Designing a nanobody against FliS

A tyrosine stands on a helix of the bacterial flagellar secretion chaperone FliS, beside a patch of leucine, isoleucine and alanine bordered by charged side chains. What should a nanobody put against such a surface? Nothing here is tested at the bench: every structure and every effect on binding is a model's prediction.

The target sequence: MQNPQEVYMKKWLETASPVEIVIALYEKMESLLKDIVEMYEKEGENRDTKKEVELANRVSEILYYLKGTLDMKRGGEVAKNLNQFYGICISQLSKAMAEKNLELYKDLLKAIGEMKDAWQEVRKKTG

The starting nanobody: QVQLQESGGGLVAAGGSLRLSCAASGNIFSTLTMGWYRQAPGKERELVASINTYGSTIYADSVKGRFTISRDNAKNTVYLAMASLKPEDTAVYYCAAADFKSLLDPPLFRLLVDYWGQGTQVTVSS

In silico complex, binder last:
């Protein structure tokens, strides 16, 4: 039987913690939103709107996933606040798409980045 | 920046075997979690198997015991060995990659995929 320390370290290296998964999803949303912002800044009205919709829909899927994984029974005020945050993000994304509004996309990108920073602080305290 | 190229598809009789390969361009293959998806006519794309950077694997229930995913970091290639093939395995098979090192449950892997291949057809005749 492997010594317990080696088994523990191997398992740790092979599995992501829940916080690491959340941070990866936020990084993906940031990457997608940055691509949309860049598309507006460089291409404007000539941009590939089909691609914009694809990128935005991926952000929406991630937001709905994160919202759906919240433990509303046990999470207290943190889960309630995150649930509200994701709802606001979903609403703002929909509005940005409908209005073709670069500034709304930028605001969303900033908000996602700030919440990512908060999750990174959580990782530091639990790591 | 990463391009994925599948090969090895084709026509095979039921009960037969086939081995798919997916070559990745670039120099970051060793940092990617790799997977195979398939899409049958009229159905949504589904995860068949994935393998993380440490070699840990996940399989769809429908292929467990019949399919094996493996990777060769020296050749920048992921493989899907398919045995005991059934007509319901007929689909276009897609290589997928996520720049995330840890093992991912199928819904999470789909959300984090960065790169897709063009697909290779596998047809299993009865």
């Amino acid at each position: 039987m492997q010594n317990p320390q080696e088994v523990y370290m191997k398992k740790w290296l092979e599995t992501a913690s829940p916080v690491e998964i959340v941070i990866a999803l936020y990084e993906k949303m940031e990457s997608l939103l940055k691509d949309i912002v860049e598309m507006y800044e460089k291409e404007g009205e000539n941009r590939d709107t089909k691609k914009e919709v694809e990128l935005a829909n991926r952000v929406s899927e991630i937001l709905y996933y994160l919202k759906g994984t919240l433990d509303m029974k046990r999470g207290g005020e943190v889960a309630k606040n995150l649930n509200q945050f994701y709802g606001i993000c979903i609403s703002q994304l929909s509005k940005a798409m409908a209005e073709k509004n670069l500034e709304l996309y930028k605001d969303l990108l900033k908000a996602i980045g700030e919440m990512k920073d908060a999750w990174q602080e959580v990782r530091k305290k639990t790591g | 920046q990463v391009q994925l190229q599948e090969s090895g598809g084709g026509l095979v009789a039921a009960g037969g075997s086939l081995r798919l390969s997916c070559a990745a361009s670039g120099n970051i293959f060793s940092t990617l979690t790799m997977g195979w998806y398939r899409q049958a006519p009229g159905k949504e794309r589904e995860l068949v198997a994935s393998i993380n950077t440490y070699g840990s694997t996940i399989y769809a229930d429908s292929v467990k015991g019949r399919f094996t995913i493996s990777r060769d970091n020296a050749k920048n290639t992921v493989y899907l060995a398919m045995a005991s093939l059934k007509p319901e395995d007929t689909a276009v098979y897609y290589c997928a990659a996520a720049d995330f090192k840890s093992l991912l449950d199928p819904p999470l892997f789909r959300l984090l995929v960065d790169y897709w291949g063009q697909g290779t057809q596998v047809t299993v005749s009865s």

Numbering runs sequentially along each chain, not by an antibody scheme. The binder's CDR3 loop makes most of the starting contacts, with Leu108 against the tyrosine, target Tyr65. All edits are to the binder, and each variant is built on and compared with the template, the best design so far.

What happens if Asn52 goes to Trp, Ser56 to Tyr and Phe100 to Leu? The variant is a poorer predicted binder. In the template, the two CDR2 residues only graze target Glu14, while Phe100 rests on target Ala16 and Ala24. The variant has no reliable placement, so added bulk and the missing ring both remain suspects.

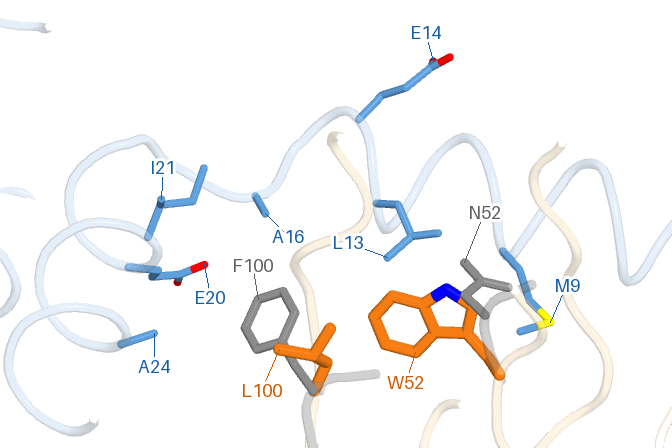
Phe100 to Leu and Asn52 to Trp near target Glu14, Ala16 and Ala24, with old side chains gray, new ones orange and target residues blue. Each close-up shows one of several predicted models, with close polar atoms joined by dashes; the text goes by what most predictions agree on, which may be fewer bonds.

How about reversing a charge in CDR3, Arg110 to Asp? This is a predicted gain, and it becomes the template. Either residue just brushes target Arg58. No new bond appears, but replacing a positive charge with a negative one near an arginine plausibly relieves repulsion.

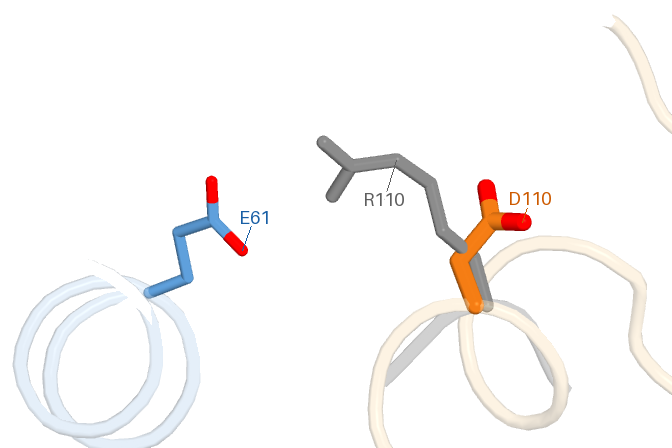
Arg110 to Asp, with target Glu61.

What of Ser102 to Thr, Leu108 to Phe and Leu111 to Asn? The modelled interaction gets much weaker. Ser102 had hydrogen-bonded to the backbone of target Ala16, Leu108 lay against target Ile21, Leu25 and Tyr65, and Leu111 against target Leu25, Glu61, Ile62 and Tyr65. No dependable pose remains. Polar asparagine seems ill suited to that largely greasy spot, though it does not arrive alone.

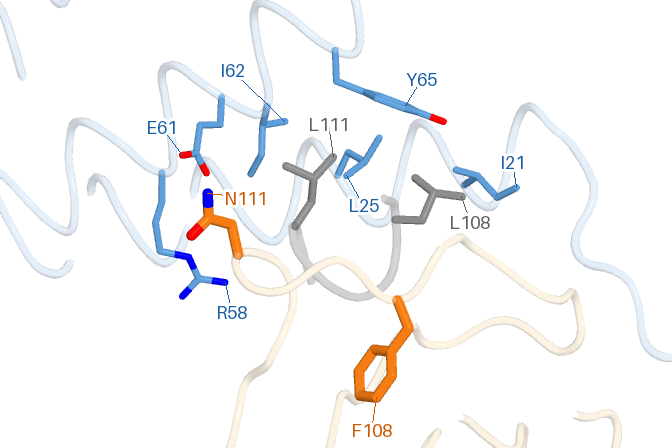
Leu111 to Asn and Leu108 to Phe, laid onto the earlier pose by target Ile21, Leu25, Ile62 and Tyr65.

What do Leu108 to Val and Val113 to Ile do? The result is expected to be a stronger binder, and both edits are kept. Valine holds on to target Tyr65 but gives up Ile21 and Leu25, and binder Ser102 loses its hydrogen bond. Position 113 keeps its backbone bond to target Arg58. These contacts do not explain the gain.

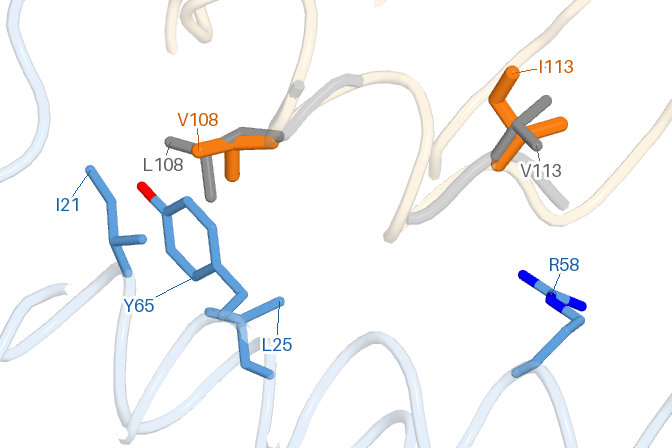
Leu108 to Val and Val113 to Ile, with target Ile21, Leu25, Arg58 and Tyr65.

Suppose Asn52 goes to Ser, Asp99 to Arg and Ser102 to Gly? Predicted binding is about unchanged, so the template stays. Position 52 still skims target Glu14, position 99 has no lasting contact either way, and Gly102 trades packing on target Ala16 for a faint touch of Glu14. These positions appear to bear little load.

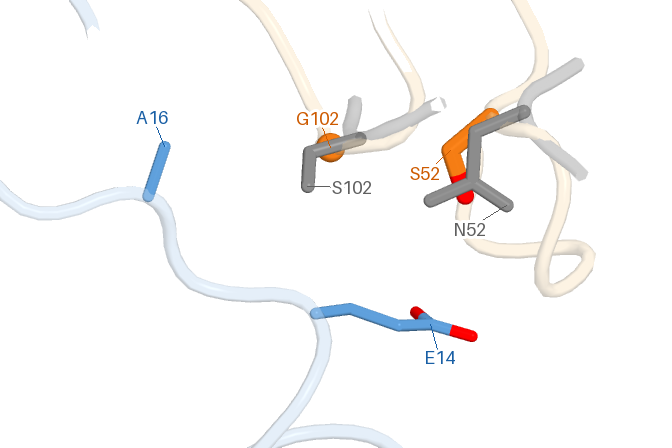
Ser102 to Gly and Asn52 to Ser, with target Glu14 and Ala16.

And Tyr54 to Ser, Phe100 to Trp and Leu112 to Val? This variant is predicted to bind far worse. Tyr54 had leaned on target Glu14, Phe100 on Ala16 and Ala24, and Leu112 on Ala24, Leu25 and Lys28. With two packing residues shrunk and one enlarged, the model cannot seat the binder convincingly, and the blame cannot be divided.

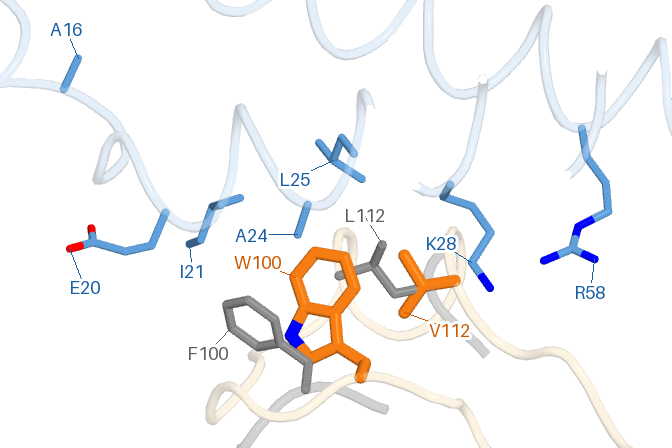
Leu112 to Val and Phe100 to Trp, with target Ala16, Ala24, Leu25 and Lys28.

What follows from Leu103 to Tyr, Leu104 to Arg and Leu111 to Gln? A large predicted loss, with no trustworthy pose. Leu103 and Leu104 only grazed target Glu14 and Ile21, whereas Leu111 touched four residues. That makes the polar glutamine the likeliest cause, although it is not tested separately.

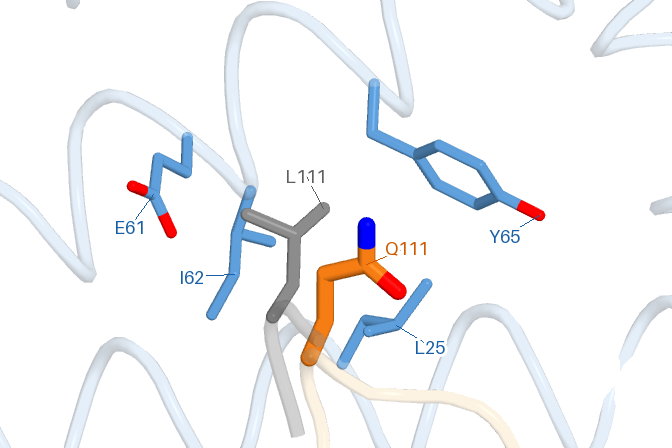
Leu111 to Gln, with target Leu25, Glu61, Ile62 and Tyr65.

Now what about Thr33 to Val, in CDR1, with Leu103 to Lys? The variant is a much poorer predicted binder. Position 33 has no steady contact before or after, and position 103 loses its slight touch of target Glu14. Binder Tyr54 and Ser56 also lose their packing and hydrogen bond with Glu14, which suggests an indirect effect, though its size is hard to explain.

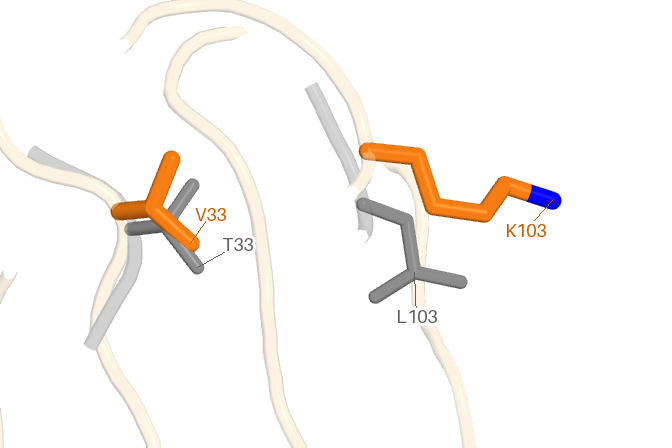
Leu103 to Lys and Thr33 to Val, with no target residue near enough to draw.

What if Leu103 to Lys comes with Ser102 to Gly instead? The modelled interaction stays about level, and the template stands. Gly102 loosens from target Ala16, Lys103 brushes target Glu14 and Ile21, and binder Ser56 loses its bond to Glu14. Apparently neither the lysine nor that lost bond is necessarily costly.

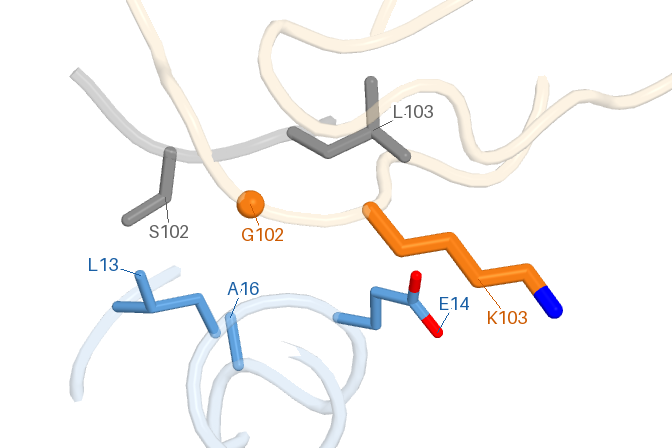
Ser102 to Gly and Leu103 to Lys, with target Leu13, Glu14 and Ala16.

How does the binder fare with Leu104 to Trp, Leu111 to Lys and Leu112 to Asp? It is expected to be a far weaker binder. Leu104 was marginal, but the other two leucines both covered target Leu25. Burying charges there would cost them their water, a likely reason that no credible pose emerges.

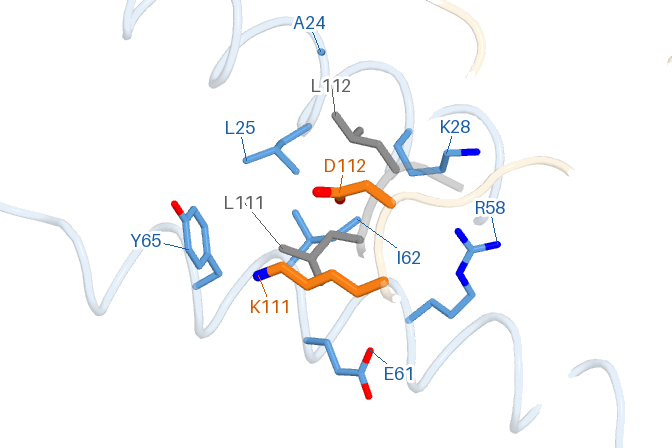
Leu111 to Lys and Leu112 to Asp, laid onto the earlier pose by target Ala24, Leu25, Lys28 and Ile62.

What comes of Ala98 to Gly, Leu103 to Gly and Ile113 to Tyr? The predicted loss is large. Position 98 stays out of contact, Gly103 leaves target Glu14, and Tyr113 keeps the backbone bond to target Arg58. The pose shifts: binder Asp114 gains a salt bridge to Arg58, but Tyr54 and Ser56 leave Glu14, and Phe100 leaves target Ala16. Two glycines may slacken the loop, or the tyrosine may displace it.

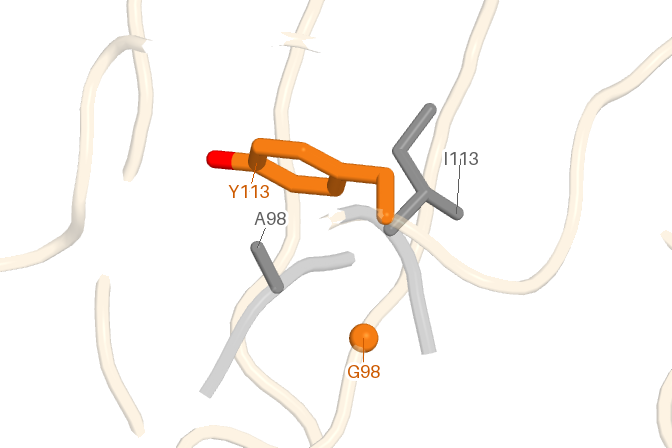
Ile113 to Tyr and Ala98 to Gly, with no target residue within drawing range.

What about Asp99 to Arg with Pro107 to Ile? This pair is predicted to bind worse. Arg99 makes no steady contact, while Ile107 reaches target Tyr65, which proline did not. Binder Phe100 adds packing on target Glu20, and Asp110 a backbone bond to target Arg58. The extra contacts leave the loss unexplained.

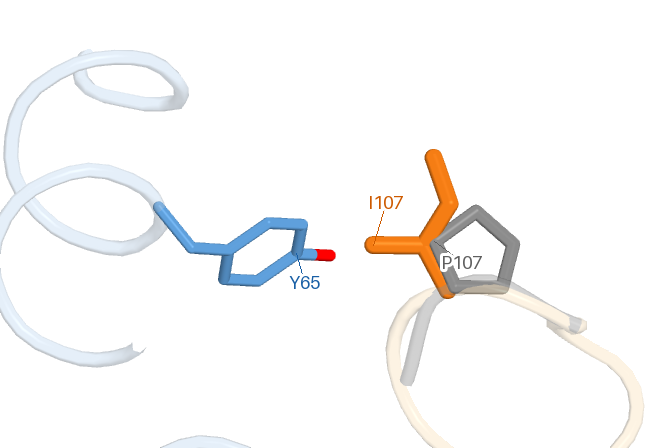
Pro107 to Ile, with target Tyr65.

And if Pro107 to Ile joins Ser102 to Gly and Leu103 to Lys? The modelled interaction gets stronger, and all three enter the template. Gly102 and Lys103 only skim the target around Ala16, and binder Ser56 again loses its bond. Since that pair alone was neutral, Ile107 seems to make the difference, perhaps by covering target Tyr65. Its earlier showing beside Arg99 says that any benefit depends on context.

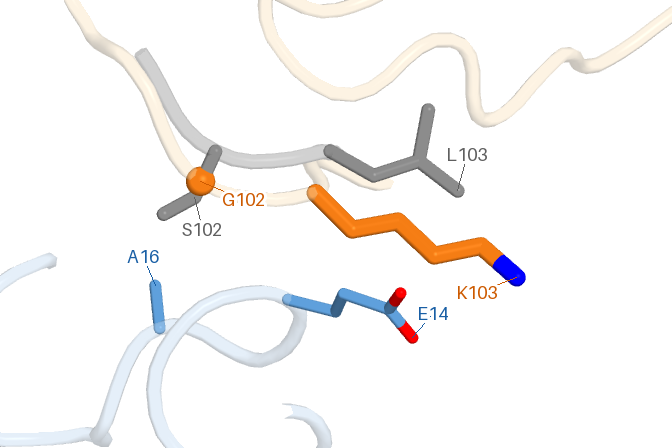
Ser102 to Gly and Leu103 to Lys, with target Glu14 and Ala16.

What happens with Thr33 to Val, Asn52 to Ser and the binder's Ile58 to Leu? The variant is a better predicted binder and becomes the template. None of the new residues steadily touches the target, and position 52 gives up its brush with target Glu14, so contacts offer no explanation. Val33, earlier part of a large predicted loss, is evidently acceptable in this setting.

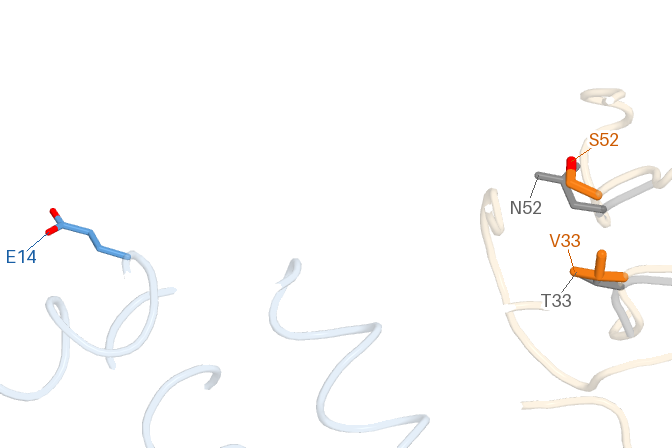
Asn52 to Ser and Thr33 to Val, with target Glu14.

What of Leu111 to Tyr with Ile113 to Asn? The variant is predicted to bind much worse, and its placement is uncertain. Both old residues made backbone bonds to target Arg58, and Leu111 also filled the space by target Leu25 and Ile62. Like asparagine, glutamine and lysine, tyrosine may not match leucine's nonpolar shape, though Asn113 could contribute.

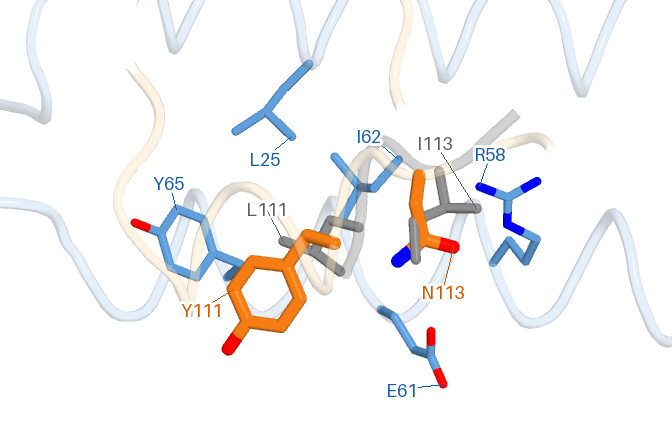
Leu111 to Tyr and Ile113 to Asn, laid onto the earlier pose by target Leu25, Arg58, Ile62 and Tyr65.

The best design overall is the template carrying Val33, Ser52, Leu58, Gly102, Lys103, Ile107, Val108, Asp110 and Ile113. It is expected to be a far stronger binder than the start, and its interface is modelled with confidence.

Its sequence: QVQLQESGGGLVAAGGSLRLSCAASGNIFSTLVMGWYRQAPGKERELVASISTYGSTLYADSVKGRFTISRDNAKNTVYLAMASLKPEDTAVYYCAAADFKGKLDPIVFDLLIDYWGQGTQVTVSS

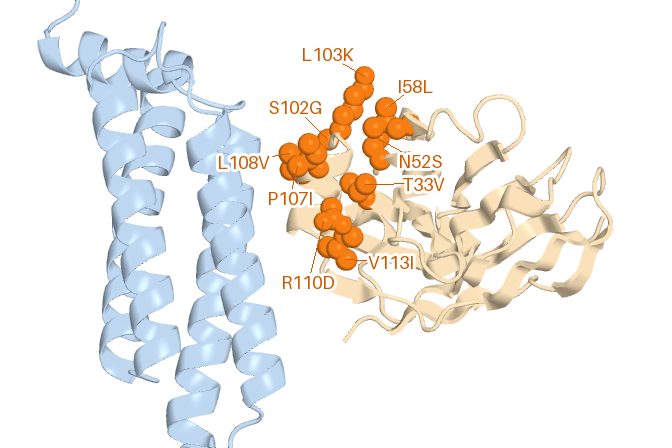
The final complex, with the target pale blue, the binder pale orange and side chains that differ from the start as orange spheres.

So what does FliS want? The predictions favor a nonpolar CDR3 face against its helices. Binder Leu111 sits on target Leu25, Glu61, Ile62 and Tyr65, Leu112 on Ala24 and Leu25, and the ring of Phe100 on Glu20, Ile21 and Ala24. Branched aliphatic side chains at binder positions 107 and 108 cover target Tyr65. At the rim, the backbones of binder Leu111 and Ile113 bond to target Arg58, Asp114 pairs with target Lys28, and aspartate is preferred to arginine at 110.

The predictions argue against polar, charged or aromatic replacements for Leu111, and against disturbing Phe100 or Leu112, although those edits always came with others. They also caution against judging a design by added contacts alone.